A protein surface made largely of alanine, serine and glycine offers a binder few side chains to grip, so recognition has to be built from shallow contours, backbone and the larger residues nearby. The site considered here, on a BRCT domain of the Arabidopsis thaliana protein At4g02110, poses this problem for a nanobody (VHH). None of the nanobodies described was made or assayed, and both structures and outcomes are computed.

The target sequence is: FQDQEHEPKFFIVSGPRSQRNEYQQIIRRLKGKCCRDSHQWSYQATHFIAPEIRRTEKFFAAAASGSWILKTDYVADSKEAGKLLQEEPYEW

The starting nanobody is: QLQLVESGGGLVQAGGSLRLSCTASGSTDIMGWFRQGPGKEREFVAVINVDSGLTYYVDSVKGRFTISRDNAKNTLYLQMNSLKSEDTAVYYCAATRPGERGKRYWGKGTRVTVSS

Here is the predicted structure of the unmutated complex.
């Protein structure tokens, strides 16, 4: 039985460009979707990955739309596990 | 379950003002406004943290729009002044429940049309 309320996981990654690229590749290998280096928030976004909390439009849009706001450890640990992990332990 | 009901949309001339309302059926911790113009994706407009009162606005509406909240009524407001044709959109209320993450609550929207 599948949970039909579960939306696809769509990630926005914040931070330095090389780190964003690395994490986006990891997320895609783990069957997540990501926005490629967009400065704009996407309506589809469900997860916001950030190395620090900054008062940006993307951050506030993610917060206001109920997205997960997660530490970058989420991506690193998901890579080691070979699957996208549960979000709660990685919340800011 | 959280229900959000927007109201206050309508037709207004450029330079005019409207005040949108959004009433929540229960407690919220973050509330915001988004909008979707013709042929565009839904975009962020403004947010308020219910507890701290912290607000943030996109640059295109700063100085023209004011987000606020009446905590006793669980009602979010958007005061829109100096309206431009570019502000024409369906405006959506969004909210989160305290202690609940990864779940999206949206209203059905209220239409704002700004005539030139």
């Amino acid at each position: 039985f599948q949970d039909q309320e579960h939306e696809p996981k769509f990630f926005i990654v914040s931070g330095p460009r090389s780190q964003r690229n690395e994490y986006q590749q990891i997320i895609r290998r783990l069957k997540g979707k990501c926005c490629r280096d967009s400065h704009q928030w996407s309506y589809q976004a469900t997860h916001f990955i950030a190395p620090e909390i900054r008062r940006t439009e993307k951050f506030f849009a993610a917060a206001a739309s109920g997205s997960w706001i997660l530490k970058t450890d989420y991506v690193a640990d998901s890579k080691e596990a070979g699957k996208l992990l549960q979000e709660e332990p990685y919340e800011w | 379950q959280l229900q959000l009901v927007e109201s206050g949309g309508g037709l207004v001339q450029a330079g005019g003002s409207l005040r949108l309302s959004c009433t929540a059926s229960g407690s919220t911790d973050i509330m915001g406004w988004f909008r979707q113009g013709p042929g565009k994706e839904r975009e962020f407009v403004a947010v308020i943290n219910v507890d701290s009162g912290l607000t943030y606005y996109v640059d295109s509406v700063k100085g023209r729009f004011t987000i606020s909240r009446d905590n006793a009524k669980n009602t979010l407001y958007l005061q829109m002044n100096s309206l431009k044709s570019e502000d024409t959109a369906v405006y959506y209320c969004a909210a989160t429940r305290p202690g609940e993450r990864g779940k999206r609550y949206w209203g059905k929207g209220t239409r704002v049309t700004v005539s030139s």

Residues are numbered sequentially along each chain, without an antibody numbering scheme. In the starting model, the binder's I30, F34, F44, V47, L54, Y56 and V58 cover a helical stretch of the target from E57 to S65. The binder's R42 and W106 meet target Y43, and its third hypervariable loop, CDR3, passes target G66 and W68. Each variant is built on the best design so far, called the template, and compared with it.

Following R104F, in CDR3, the predicted affinity falls sharply. The original arginine forms a hydrogen bond with the backbone of target Y43, in a loop, whereas the phenylalanine variant cannot be placed reliably on the target. A phenyl ring has no hydrogen-bond donor, which may make it a poor partner for this backbone.

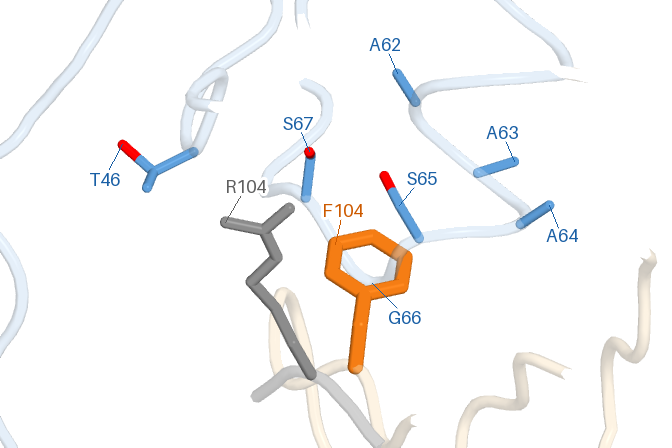
R104F laid onto the template's pose, with the old side chain in gray, the new one in orange and target residues, including T46 and S65, in blue. These views use one predicted model apiece and draw its polar contacts as dashes; the discussion ignores those that don't recur across predictions.

R104M is a probable impairment in the model, and a large one. Methionine keeps much of arginine's length and flexibility but cannot replace its bond to target Y43, and no credible binding geometry emerges. Reach without polarity appears insufficient here.

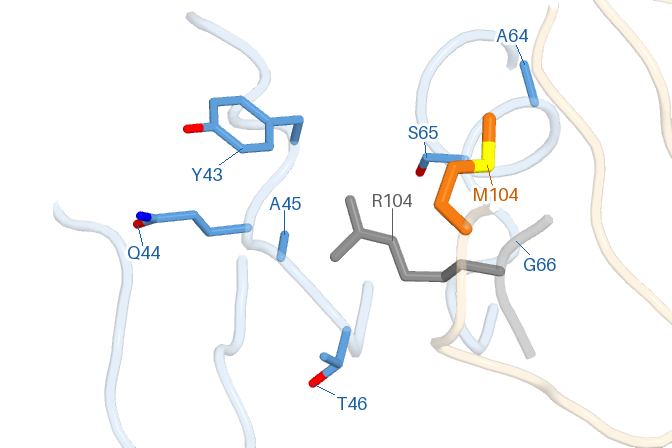
R104M beside target Y43, A45 and S65.

The variant combining T96H and K103Y is expected to lose much of its affinity. In the template, binder T96 grazes target A63, A64 and G66, and binder K103 only brushes G66. With both replaced, the arrangement of the complex becomes uncertain. The rings may crowd the end of the target helix, but neither can be blamed individually.

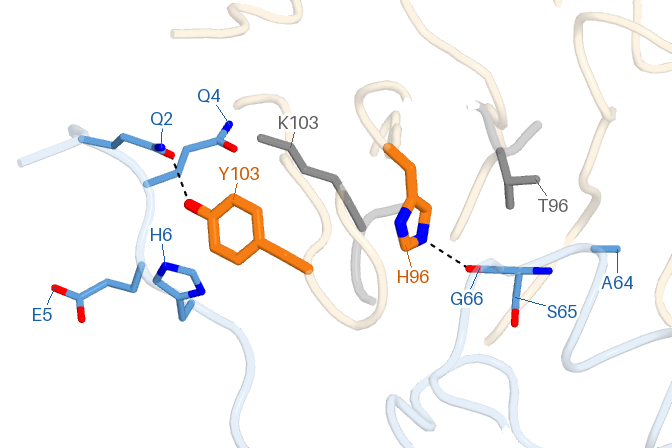
T96H and K103Y with target Q4, H6, A64 and G66.

For R104H, the computed verdict is that the change is inconsequential. Histidine gives up the bond to target Y43, bonds instead to the backbone of target A45 and S65, and rests against T46. A polar ring thus seems acceptable where a nonpolar one is not. The starting design remains the template.

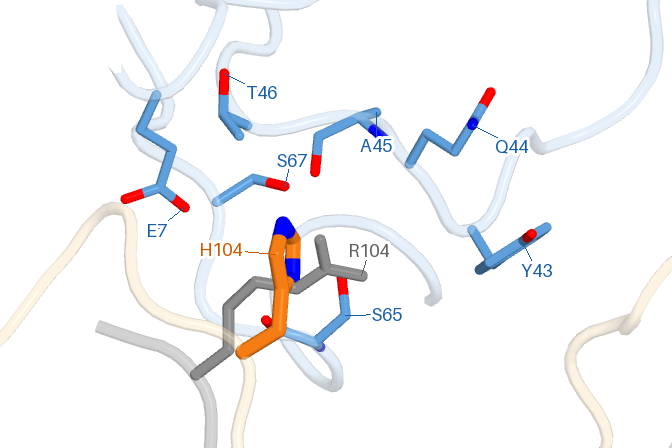
R104H among target Y43, A45, T46 and S65.

Carrying T96V and R104K, the binder is predicted to bind better than the template. Valine settles against target G66, which threonine only skimmed. Lysine trades the bond to target Y43 for hydrogen bonds to the backbone of A45 and S65 and the side chains of S65 and S67, while binder F34 loses contact with target A61. A compact ammonium group plausibly suits this cluster of oxygen atoms, although the two changes share the credit. Both are carried forward in the new template.

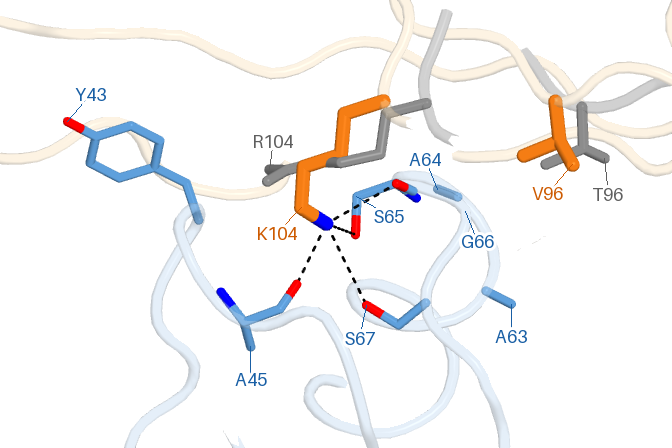
T96V and R104K with target A45, S65, G66 and S67.

Judged against this template, V96L with R101F confers greatly diminished binding in the model. Binder V96 had rested on target G66 and binder R101 on target W68, but the variant has no dependable placement. Leucine may be too large, or phenylalanine a poor substitute for the flexible, charged arginine; the effects cannot be separated.

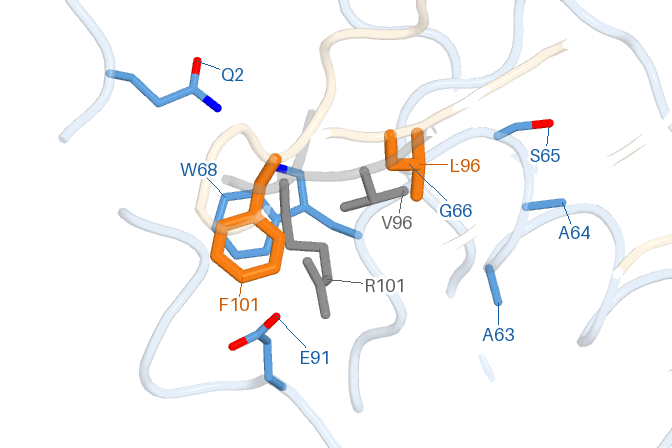
V96L and R101F near target G66, W68 and E91.

Predicted affinity decreases after A94V and K104N. At the base of CDR3, valine remains, like alanine, only marginally in contact with the target. Asparagine keeps the backbone bond to target S65 but loses those to A45 and the serine side chains, and binder F34 and W106 no longer lie against S65. Asparagine's shorter reach is a plausible cause, though valine may contribute.

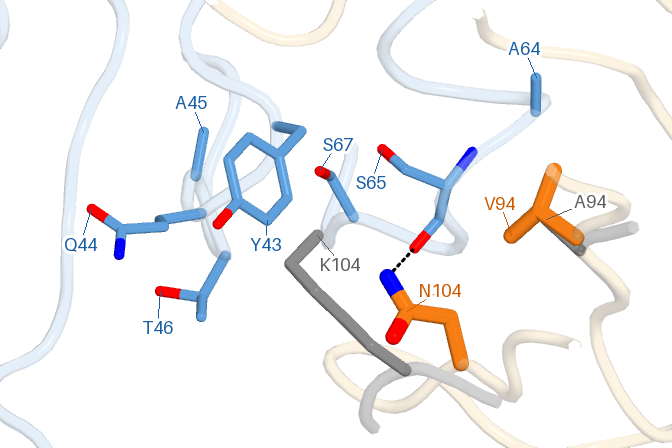
A94V and K104N with target A45, A64, S65 and S67.

Y56N together with G102A is computed to be a probable severe impairment. Binder Y56, at the edge of CDR2, bonds to the backbone of target E57 and lies against E57 and F60; asparagine keeps the F60 contact and bonds to target R55 instead. Alanine preserves glycine's main-chain hydrogen bond with target G66, and binder F34 shifts from target S65 to A61. These exchanges do not readily explain so large a loss.

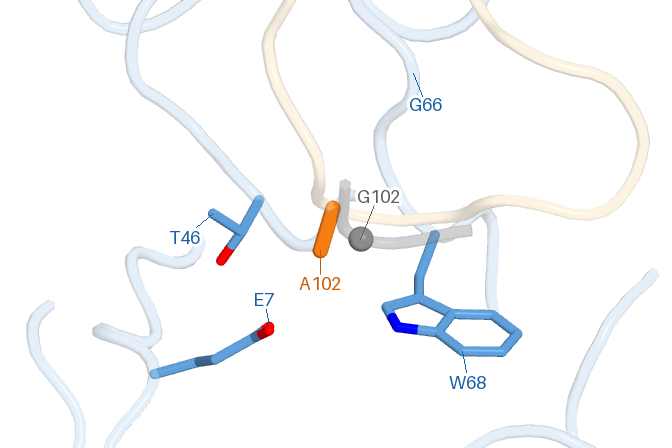
G102A near target T46, G66 and W68.

The variant with I30M and Y56N is expected to keep the affinity of the template. Methionine, in CDR1, touches target A63 as isoleucine does. Asparagine retains only target F60, and binder F34 regains target A61. Unless methionine compensates, the tyrosine's hold on target E57 is dispensable, which casts suspicion on G102A in the preceding variant. Neither change is retained.

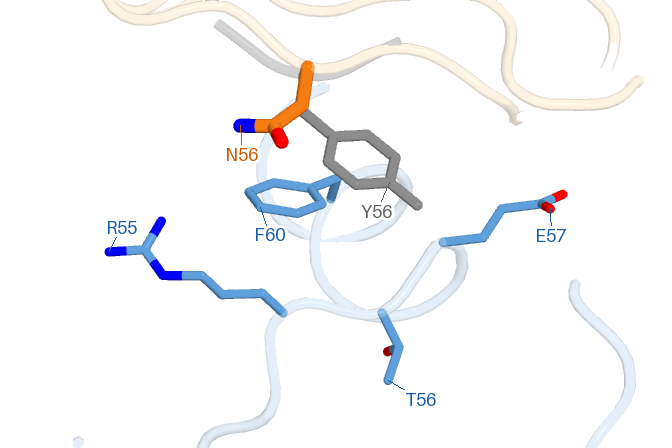
Y56N beside target R55, E57 and F60.

I30L is assessed as inconsequential for modelled binding, and the template stands. Leucine meets target A63 just as isoleucine does, suggesting that this small methyl group discriminates little among hydrophobic partners of similar size.

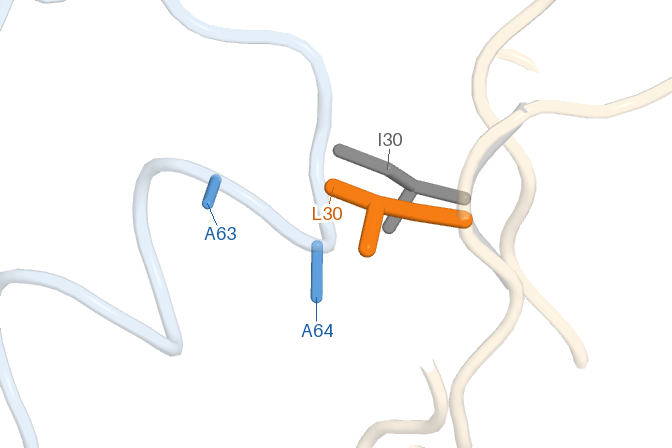
I30L with target A63 and A64.

With K104E, the binder is predicted to bind far worse than the template. Lysine donates hydrogen bonds to target A45, S65 and S67, whereas the glutamate variant finds no convincing position. A carboxylate cannot donate such bonds and is probably repelled by the carbonyl oxygens that accept them.

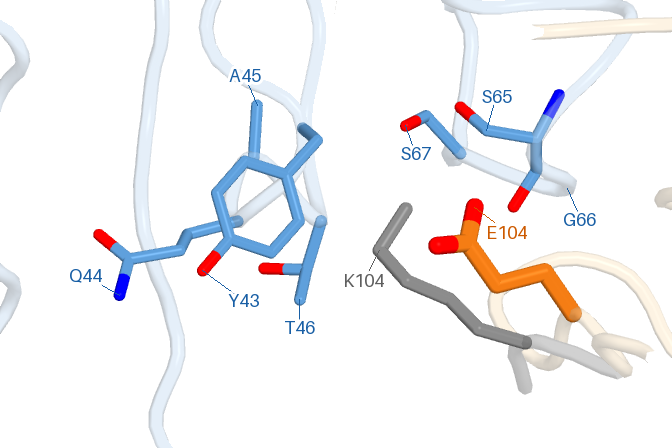
K104E laid onto the template's pose, near target A45, S65 and S67.

Relative to the template, Y56R confers diminished predicted binding. Arginine stays against target F60 but gives up E57, while binder F34 picks up target A61. Since asparagine could forgo E57 without evident cost, the likelier liability is the new positive charge, which sits close to that of target R55.

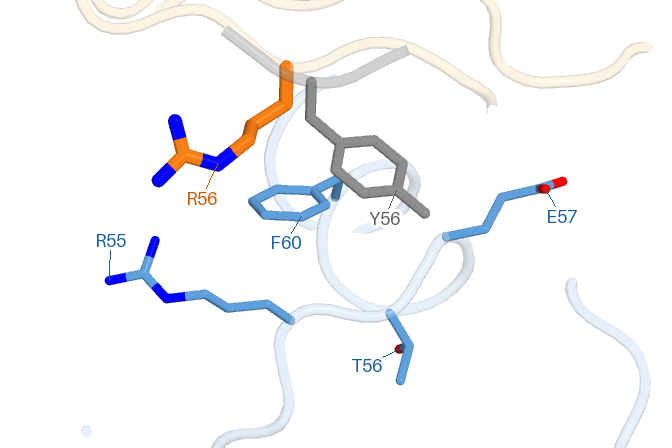
Y56R beside target R55, E57 and F60.

Computed affinity drops steeply following K103I. The lysine makes only glancing contact with target E7, S65 and G66, yet without it the binder cannot be positioned with any certainty. Such slight contacts do not explain the result; the charge may matter, or a branched hydrophobic residue may disturb the loop.

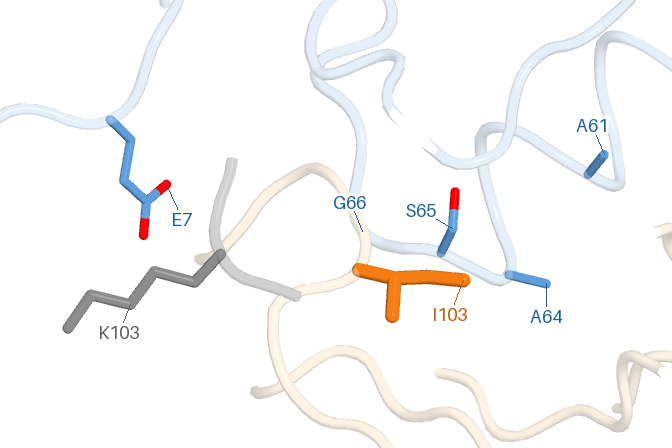
K103I laid onto the template's pose, with target E7, S65 and G66.

G102V is a probable impairment according to the model. Valine reaches target W68 but loses glycine's main-chain bond with target G66, and binder V96 also draws away from G66. New contacts of binder F34 with target A61 and binder Y56 with target T56 do not make up the difference. A small aliphatic group perhaps gains too little from W68 to repay these losses.

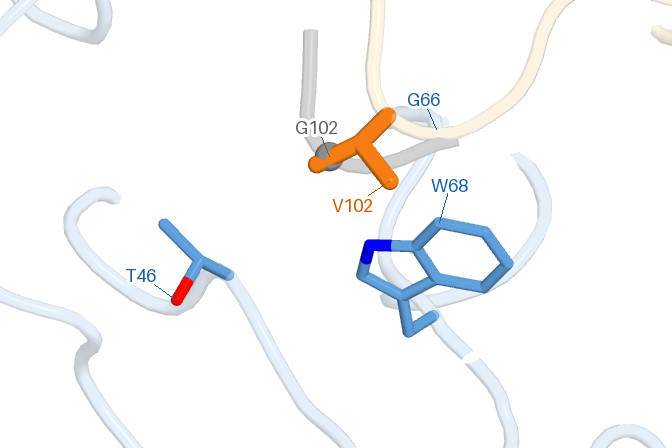
G102V near target G66 and W68.

The variant bearing A94Y and G102Y is expected to lose affinity heavily. The template has a faint contact between binder A94 and target A64, along with the bond from binder G102 to target G66; the variant yields no trustworthy complex. There may be no room for tyrosine at the base of CDR3, but either change could be responsible.

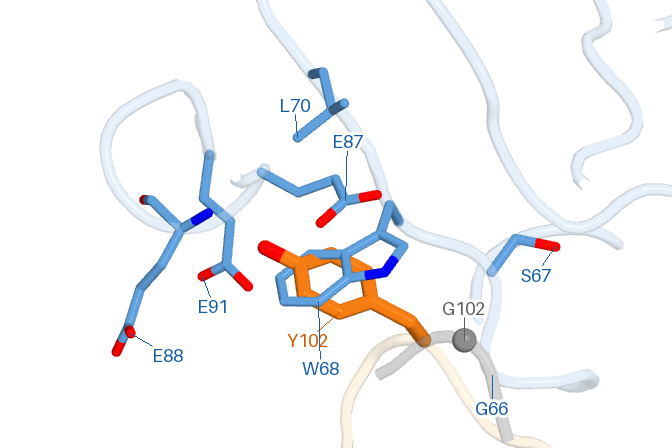
G102Y laid onto the template's pose, near target G66, W68 and E91.

For G102W, the computed verdict is strongly beneficial. Like valine, tryptophan exchanges the bond with target G66 for contact with W68, on a strand, and binder V96 loosens from G66. Here, however, binder R101 leaves W68 to form a main-chain hydrogen bond with target S67, binder K104 adds a bond to the G66 backbone, and binder F34 regains target A61. The broad indole probably covers W68 well enough to support a new arrangement of the loop. G102W joins the template.

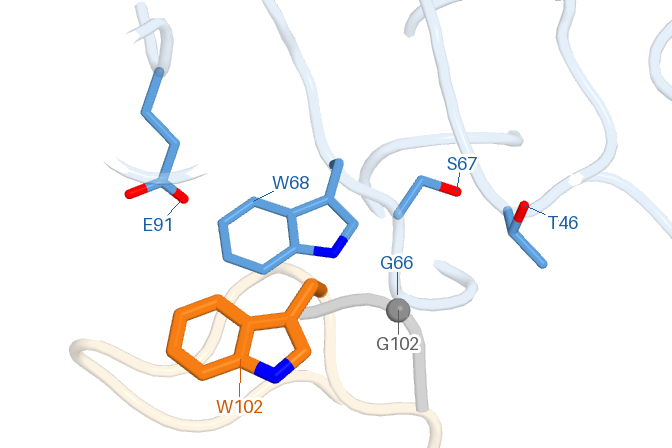
G102W with target G66, S67 and W68.

Carrying I30V and W102Y, the binder is predicted to bind far worse than this new template. Valine keeps target A64 but loses A63, while tyrosine still lies against target W68. Both side chains are smaller than those they replace, so reduced nonpolar coverage is a reasonable inference, although the loss cannot be apportioned.

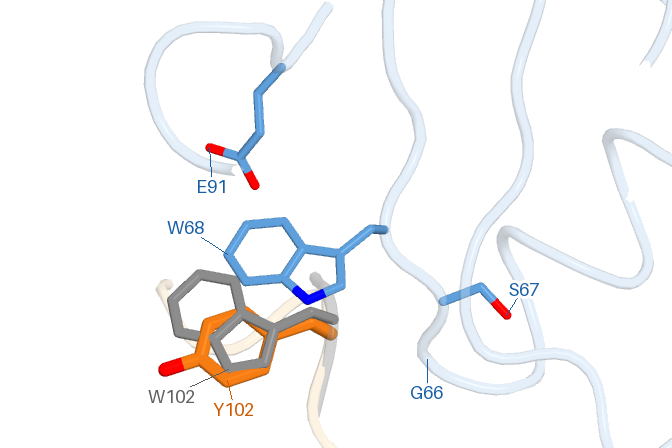
W102Y beside target S67, W68 and E91.

Judged against the template, I30R with V96I confers much weaker modelled binding. Binder I30 covers target A63 and A64, and binder V96 lightly borders A63 through G66; the variant has no well-defined binding mode. A charge against these alanines, or extra bulk beside them, could each be at fault.

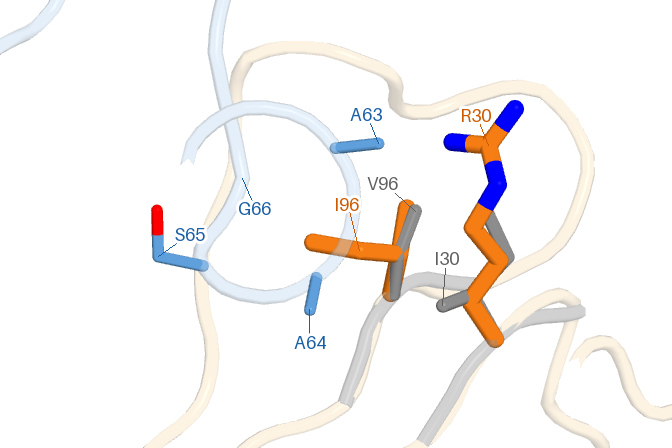
I30R and V96I laid onto the template's pose, with target A63 through G66.

Predicted affinity decreases greatly with K104R, which restores the starting residue. Arginine bonds to the backbone of target Y43 and S65 but forfeits lysine's bonds to A45 and G66 and its contact with T46. Binder W106 also loses target W41. This isolated change shows that lysine is preferred in the present loop, probably because its compact tip fits among the carbonyls better than a flat guanidinium group.

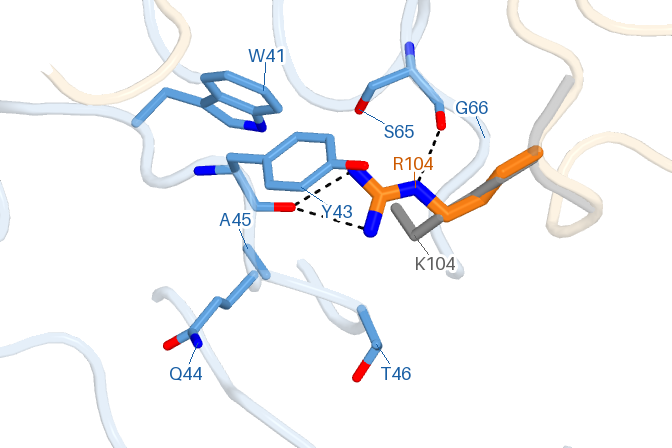
K104R among target Y43, A45, S65 and G66.

The best design overall carries T96V, G102W and R104K. It is predicted to bind far better than the starting nanobody, and its interface is modelled with confidence.

Its sequence is: QLQLVESGGGLVQAGGSLRLSCTASGSTDIMGWFRQGPGKEREFVAVINVDSGLTYYVDSVKGRFTISRDNAKNTLYLQMNSLKSEDTAVYYCAAVRPGERWKKYWGKGTRVTVSS

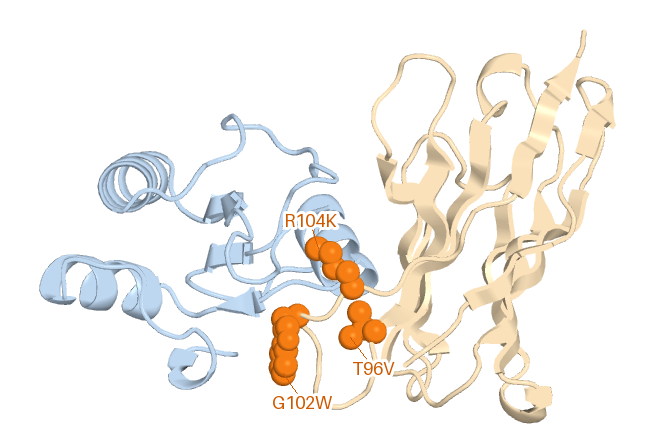
The final complex, with the target in pale blue, the binder in pale orange and the side chains that differ from the start as orange spheres.

The predictions favor a binder that combines nonpolar cover for the target helix with hydrogen bonds to the adjoining loops. Binder F34, F44, V47 and L54 together cover target F60, A61 and A64, and binder W106 meets target W41 and Y43, although none of these binder positions is varied. The clearest preferences lie in CDR3. Position 104 is best served by lysine, donating to the backbone of target A45, S65 and G66, and poorly by nonpolar or acidic residues. Position 102 favors tryptophan against target W68; valine fares worse than glycine, and alanine and tyrosine appear only in unfavorable pairs.

Elsewhere on the binder, the models favor keeping K103 and a medium-sized hydrophobic residue at position 30 and, on the weaker evidence of paired changes, R101 and small residues at 94 and 96. Position 56 appears to accept tyrosine or asparagine, but a positive charge there, beside target R55, is best avoided.